# Fitting a minibinder to a DUF2945 domain

The surface this binder covers centers on a loop between two strands, where a leucine sits between a tyrosine and an arginine. It belongs to a DUF2945 domain-containing protein from Bdellovibrionota, and the sequence shown may be one domain of that protein.

Target: MAAFKKNENVQWKYLGRPIYGKVEEVFFESITKTIKGKKITRNGSKEKPAYLVKSEAGNIALKLETELEKVMKSSAKTPRVFAKD

Starting 94-residue minibinder: GPSLKDILVDAVAYGKKFSKKDKKTIVEALGDKKLAKKLMKIINKHKEENPEPSKEGLRRLARNLRRFLRKNAKKLSPEVKRQILKFIRIVENQ

In silico complex, binder last:
């Protein structure tokens, strides 16, 4: 059973920071995609699927299930926010 | 407020511009406005050249930061060098 499905909100890490995005596709087998001119392979399976994800910034990545987390949707959440002005 | 390392990480990870407060923190940390400008120029050039995540871009960033440390070793405090090295290692370990 896949832990995440198409269009589900997910998060992962880049430089130790949370990146938020959405699942575009789920693969139950090994998959190779060309992303920004580079071939990226993830060895998905029925037990541990691979995922094509898209960040809020529009960046595409291939991730294994263990690299993704569900985004917690709670009004009590106090995320770190940087002031912009 | 955020540490020098955190300011640098956030600038690269989220593509954020340096705020006036960030610039002040960097200048105060380095103790030299010209050095602070050089450091920020390295980060800004990386962001301009790599609008999307790139392993080769991160390798070049780490290399340029290590060169900055070598060229300015006598002007940088041990604490500042340590903070910049922490950032470099985060970049290299991505």
């Amino acid at each position: 059973m896949a832990a995440f499905k198409k269009n589900e909100n997910v998060q992962w890490k880049y430089l130790g920071r949370p990146i938020y995005g959405k699942v575009e596709e789920v693969f139950f087998e090994s998959i190779t995609k060309t992303i920004k001119g580079k071939k990226i392979t993830r060895n998905g399976s029925k037990e541990k699927p691979a995922y094509l994800v898209k960040s809020e910034a529009g960046n595409i990545a291939l991730k294994l299930e263990t690299e993704l987390e569900k985004v917690m949707k709670s009004s009590a959440k106090t995320p770190r926010v940087f002031a912009k002005d | 407020g955020p540490s020098l390392k955190d300011i640098l990480v956030d600038a690269v990870a989220y593509g954020k511009k340096f705020s006036k407060k960030d610039k002040k923190t960097i200048v105060e940390a380095l103790g030299d406005k010209k050095l602070a400008k050089k450091l920020m120029k390295i980060i800004n050039k990386h962001k301009e050249e790599n609008p999307e995540p790139s392993k080769e871009g991160l390798r070049r960033l780490a290399r340029n930061l290590r060169r900055f440390l070598r060229k300015n070793a006598k002007k940088l405090s041990p604490e500042v060098k340590r903070q910049i090295l922490k950032f470099i290692r985060i970049v290299e370990n991505q």

All structures here are predicted, and all binding outcomes are computed from them rather than measured. Each step makes replacements in the working design, the best binder so far, and is judged against it. Both chains have a Tyr14, so watch whose is meant.

## Step 1

Do R63K, R67K and L85E make the binder stick better to the target? No, predicted binding stays roughly where it is, and the working design stands.

These binder positions, in helices 4 and 5, make no steady target contact before or after, which probably explains why even a new charge matters little.

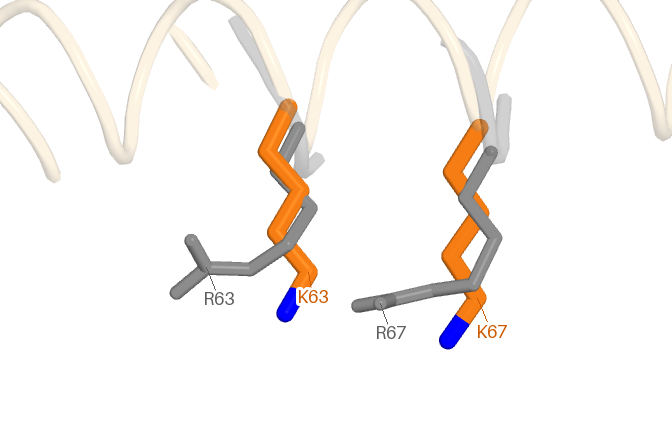
R63K and R67K, with no target residue close enough to draw; close-ups show old side chains in gray, new ones in orange and target residues in blue. In every panel, a dashed line is a polar contact in that particular model; only those that persist from model to model count as bonds in the text.

## Step 2

What is the call on D6E, K16E and V91L: keep, cut or indifferent? Cut; predicted binding worsens greatly.

In the working design, Asp6 in helix 1 forms a salt bridge with target Arg17, loop residue Lys16 rests against target Phe82, and Val91 grazes target Leu15. The variant has no reliable pose, so the charge reversal at 16 is only one suspect.

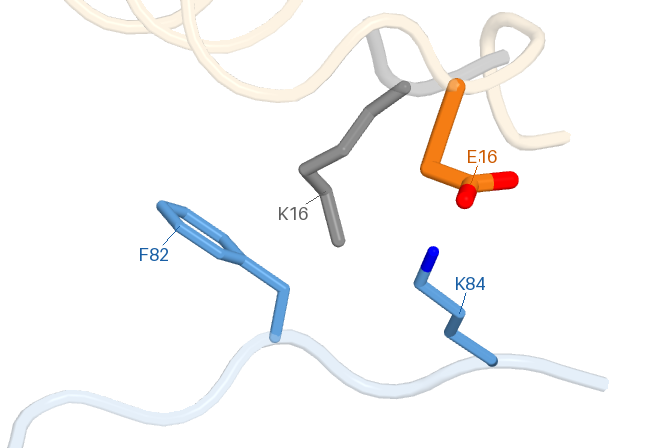
K16E near target Phe82 and Lys84, with the variant laid onto the earlier pose.

## Step 3

Do Y14H, E52R and V91A make a better or a worse binder? A far worse one is predicted, and they are dropped.

The binder's Tyr14, in helix 1, lies against target Arg17 and Ile19 and hydrogen-bonds to the Pro18 backbone. Histidine offers less reach, while arginine at 52 would replace a salt bridge to target Lys36 with like charges. Both explanations are tentative, because the variant cannot be placed with confidence.

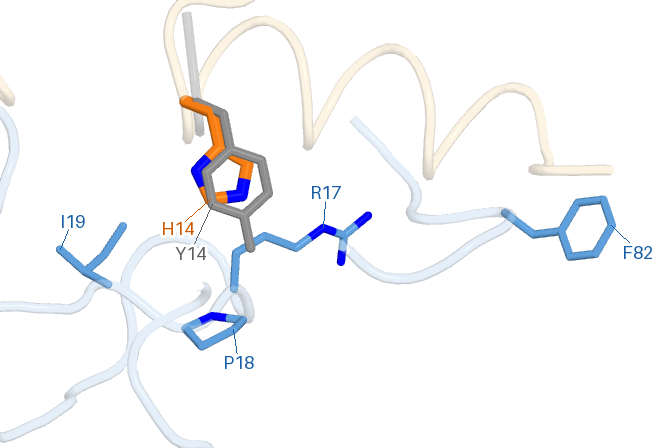
Y14H with target Arg17, Pro18, Ile19 and Phe82.

## Step 4

Do K17P and E52Y leave binding better or worse? Better, by prediction, and both enter the working design.

Loop position 52 gives up its salt bridge to target Lys36. The new tyrosine settles against target Ile35, Ile40 and Ala61 and hydrogen-bonds to the Leu62 backbone, while binder Pro51 now meets Lys36. Covering this nonpolar patch plausibly outweighs an exposed ion pair. Position 17 makes no steady contact either way, though proline could help by stiffening its loop.

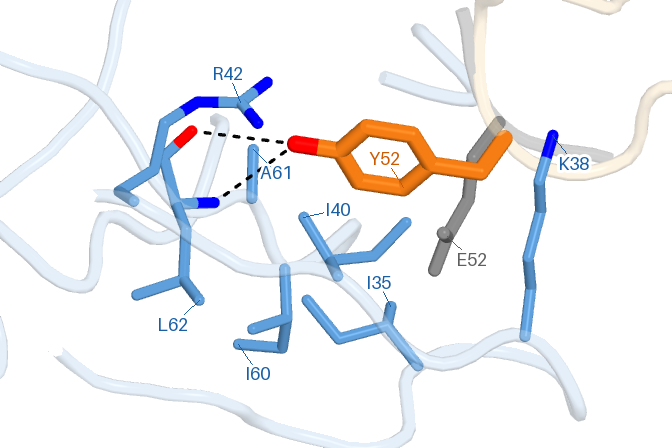
E52Y with target Ile35, Ile40, Ala61 and Leu62, the old binder laid onto the new pose.

## Step 5

Do G15R and K16T strengthen the binder's hold? Yes, modelled binding strengthens, and both are carried forward.

In the loop after helix 1, Arg15 only brushes target Asn59. Lys16 has by now only a slight contact with target Phe82, whereas the compact, branched threonine nestles against Val81 and Phe82. Binder Pro2 and Asp10 also gain target Arg80, Asp10 through a salt bridge, and Asp10 meets Val81. The pair seems to help secure the target's short C-terminal helix.

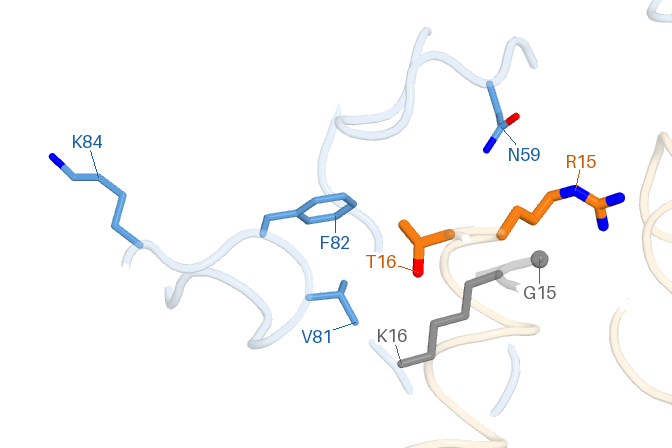
K16T and G15R with target Asn59, Val81, Phe82 and Lys84.

## Step 6

Do V9Y, Y14I and Y52F give the target a stronger partner? No, a much weaker one is expected, so none is kept.

The binder's Tyr14 now bridges target Arg17, Pro18 and Ile19 with Pro79, Val81 and Phe82, a span isoleucine is unlikely to cover. Tyrosine at 9 may crowd target Arg17, and phenylalanine at 52 lacks a hydroxyl for hydrogen bonding. With no dependable pose, these remain guesses.

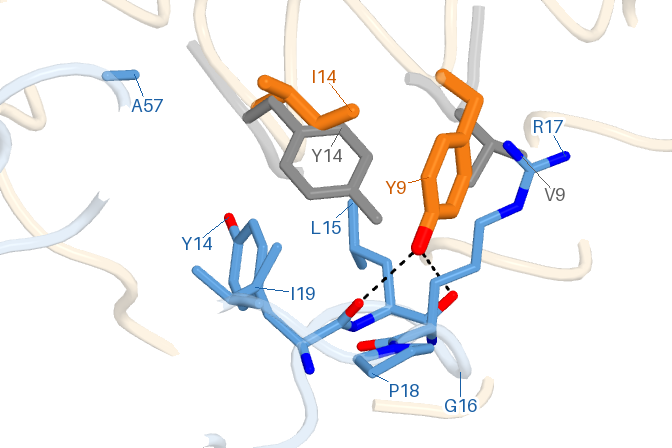
Y14I and V9Y with target Tyr14, Leu15, Arg17, Pro18 and Ile19.

## Step 7

Does the binder stick better with Y14N, P53F and L58K? No, predicted binding is far worse, and the working design stays.

Binder Pro53 in a loop and Leu58 in helix 4 both lean on the target's Tyr14. Changing them while shrinking the binder's own Tyr14 may disturb both sides of the site, but the pose is too uncertain to tell.

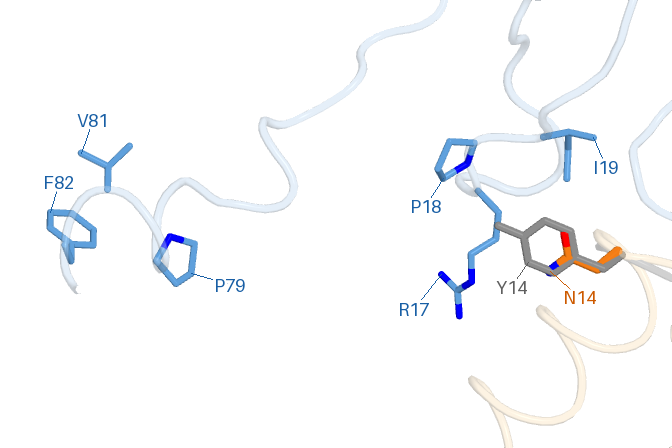
Y14N with target Arg17, Pro18, Ile19, Val81 and Phe82.

## Step 8

Should P2E, D10A and P51W be kept or cut, or do they make no difference? Cut; computed binding falls sharply.

Trp51 extends from target Lys36 to Ile35 and Lys38, but much is lost elsewhere. Glu2 leaves target Arg80, Ala10 forfeits Val81 and the salt bridges to Arg17 and Arg80, and binder Tyr14 slips off Pro18 and Pro79. Losing an acid that links two arginines is a likely cause, though it is not tested alone.

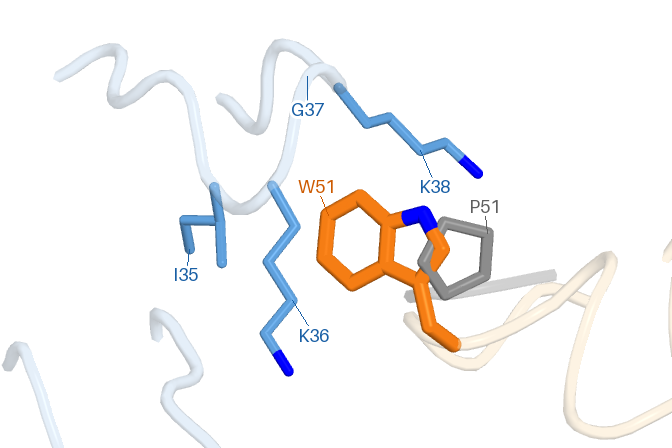
P51W with target Ile35, Lys36, Gly37 and Lys38.

## Step 9

Is the binder better or worse with V9I, Y14P and D22Q? Far worse in the prediction, so all are discarded.

Ile9 still touches target Arg17, but Pro14 loses the tyrosine's broad packing and has only a backbone hydrogen bond to target Asn59. In helix 2, neutral Gln22 gives up Asp22's salt bridge to target Arg80, which also parts from binder Pro2 and Asp10. The grip on the target's helix appears to loosen.

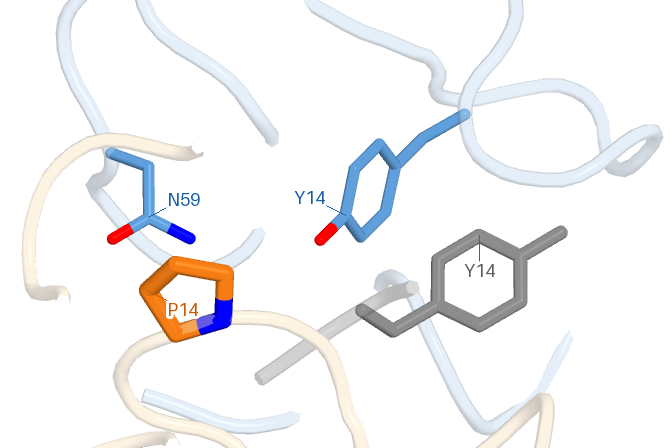
Y14P with target Tyr14 and Asn59, the old binder laid onto the new pose.

## Step 10

Do Y14G and D22N leave the binder better or worse off? Predicted binding is much worse, and neither is retained.

Neither new residue holds a steady target contact. Binder Pro2 and Asp10 again lose target Arg80, and Asp10 loses Val81. The echo of step 9 suggests that the ring at 14, the charge at 22, or both keep that region in place.

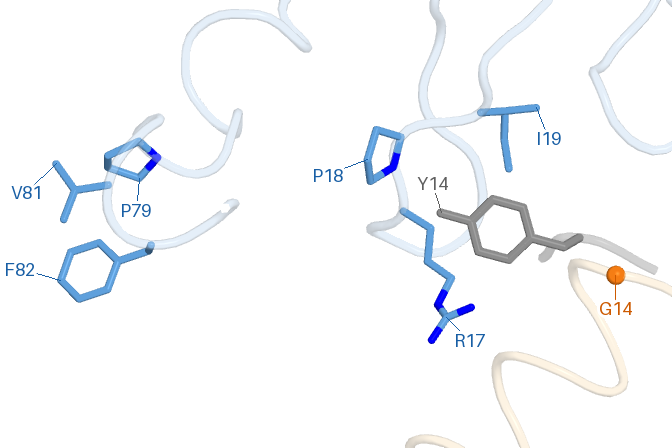
Y14G with target Arg17, Pro18, Ile19, Val81 and Phe82.

## Step 11

Is the hold strengthened by Y14K and Q94N? No, modelled binding gets weaker, and the working design is unchanged.

Lys14 merely skims target Pro18, Ile19, Ala57 and Asn59; a flexible chain seems a poor substitute for a flat ring. At the binder's C-terminus, the shorter Asn94 still touches target Leu15 but loses Gln94's hydrogen bond to that residue's backbone and its contact with target Tyr14. Either change could contribute.

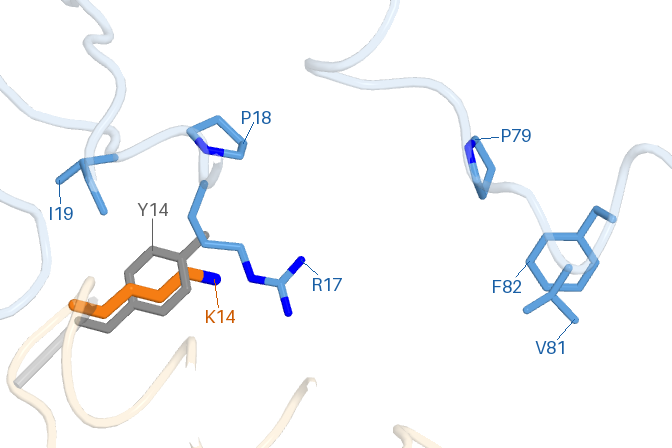
Y14K with target Arg17, Pro18, Ile19, Val81 and Phe82.

## Step 12

Does the target gain a stronger partner from D22E and L58I? No, the predicted partner is far weaker, and both are rejected.

Glu22 keeps the salt bridge to target Arg80 and adds Phe82, but its neighbors rearrange: binder Pro2 moves from Arg80 to Val81 and Phe82, Asp10 loses Arg80, and binder Tyr14 loses Pro18. Ile58 hardly reaches the target's Tyr14. Conserving charge or hydrophobicity is apparently not enough when length or branching changes.

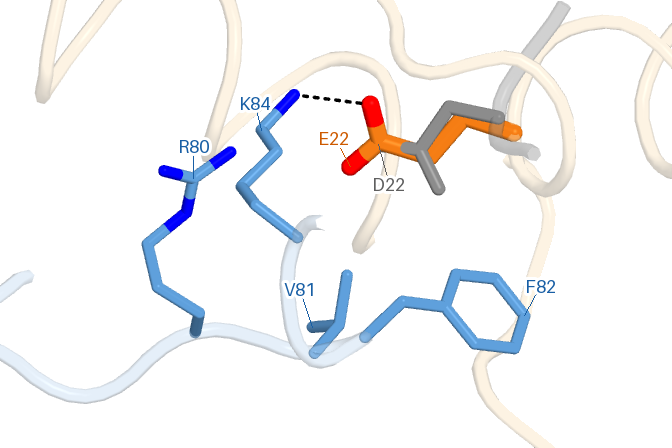
D22E with target Arg80, Val81, Phe82 and Lys84.

## Step 13

Do D6L, P51Y and L58R help the binder stick? Yes, predicted binding improves, and all three join the working design.

Where Pro51 touches only target Lys36, Tyr51 also covers Ile35 and Asn59 and hydrogen-bonds to the Ile60 backbone. Arg58 keeps the packing on target Tyr14 and adds a hydrogen bond to it. Leu6 trades a salt bridge for packing against target Arg17, whose long side chain offers nonpolar surface. The credit belongs to the set.

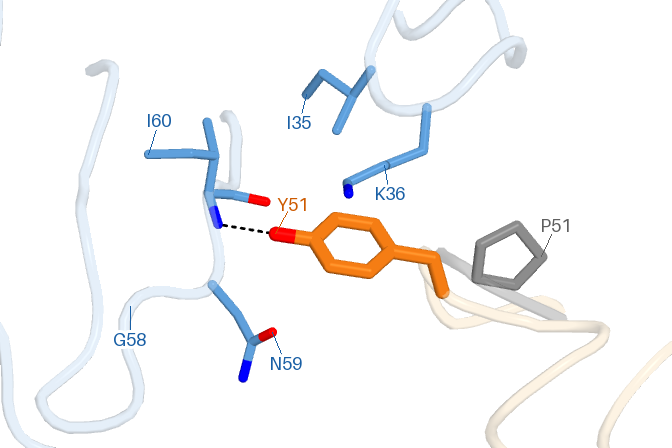
P51Y with target Ile35, Lys36, Gly58, Asn59 and Ile60.

## Step 14

Keep, cut or indifferent on V9Q and T16W? Cut; expected binding drops steeply.

Gln9 stays on target Arg17 and gains a hydrogen bond to the Leu15 backbone. Trp16, however, loses threonine's contacts with target Val81 and Phe82, perhaps because it is too bulky. Binder Asp10, Ala13 and Tyr14 also lose target Val81, Leu15 and Phe82, respectively. The new hydrogen bond does not appear to compensate.

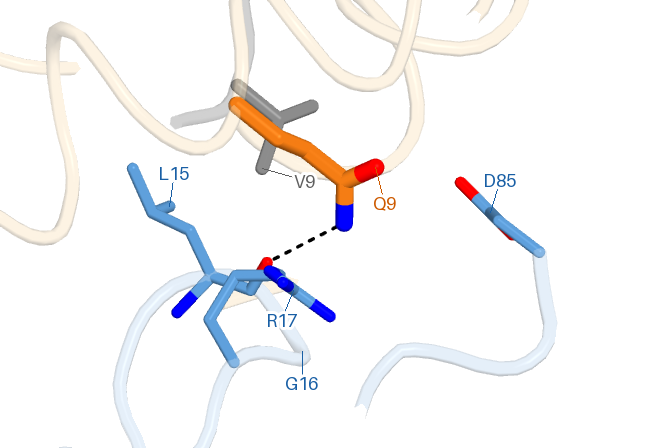
V9Q with target Leu15, Gly16, Arg17 and Asp85.

## Step 15

Do L6M and Y52D yield a better or a worse binder? A far worse one is predicted, so the working design stands.

Met6 lies against target Arg17 as leucine does. Asp52 keeps target Ile40 and gains a salt bridge to Arg42, but abandons Ile35, Ala61 and the Leu62 backbone. Binder Tyr51 loses Ile35 and its hydrogen bond, and Arg58 loses its hydrogen bond too. As in step 4, this patch seems to prefer a ring to an acid.

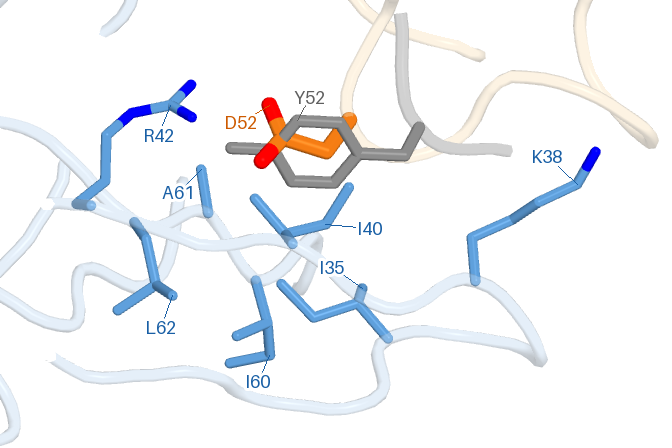
Y52D with target Ile35, Ile40, Arg42, Ala61 and Leu62.

## Step 16

Do L6M, R58Y and I90V leave binding better or worse? Far worse, by prediction, and they are set aside.

Tyrosine at 58 may not reproduce arginine's fit against target Tyr14, and valine in helix 5 has less reach than Ile90 toward target Leu15. No trustworthy pose emerges, so contacts cannot identify the cause.

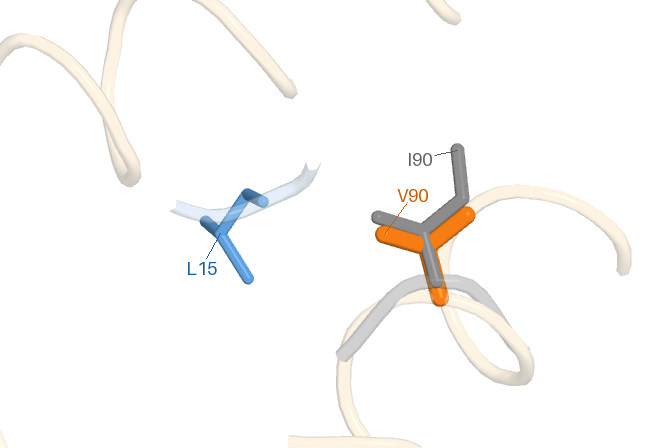
I90V near target Leu15, with the variant laid onto the earlier pose.

## What this target wants

The best design comes from step 13 and carries D6L, G15R, K16T, K17P, P51Y, E52Y and L58R. It is predicted to bind far better than the start, with a confidently modelled interface.

Final binder: GPSLKLILVDAVAYRTPFSKKDKKTIVEALGDKKLAKKLMKIINKHKEENYYPSKEGRRRLARNLRRFLRKNAKKLSPEVKRQILKFIRIVENQ

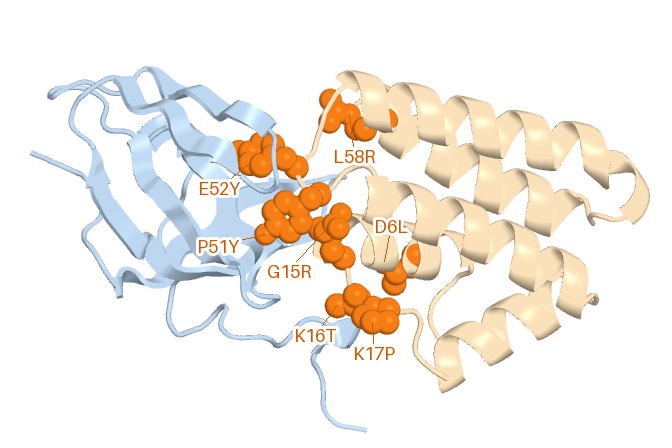
The final complex, with the target pale blue, the binder pale orange and side chains that differ from the start as orange spheres.

The predictions favor tyrosine at binder position 14, bridging target residues 17 to 19 and the C-terminal helix. Every variant replacing it fares worse, although each carries other changes. They also favor tyrosines at 51 and 52, which cover the patch around target Ile35 and hydrogen-bond to the backbone.

Around target Arg17 and Arg80, the favored arrangement is short acids at binder positions 10 and 22, with packing from Pro2, Leu6 and Val9, and compact Thr16 against target Val81 and Phe82. Binder Val12, Ala13 and Ile90 supply nonpolar contact for target Leu15, and Gln94 reaches its backbone. Arg58 offers target Tyr14 both packing and a hydrogen bond.

The predictions argue against losing the ring at 14, an acid at 52, bulk at 16, neutralizing 10 or 22, and assuming that a similar side chain will fit equally well.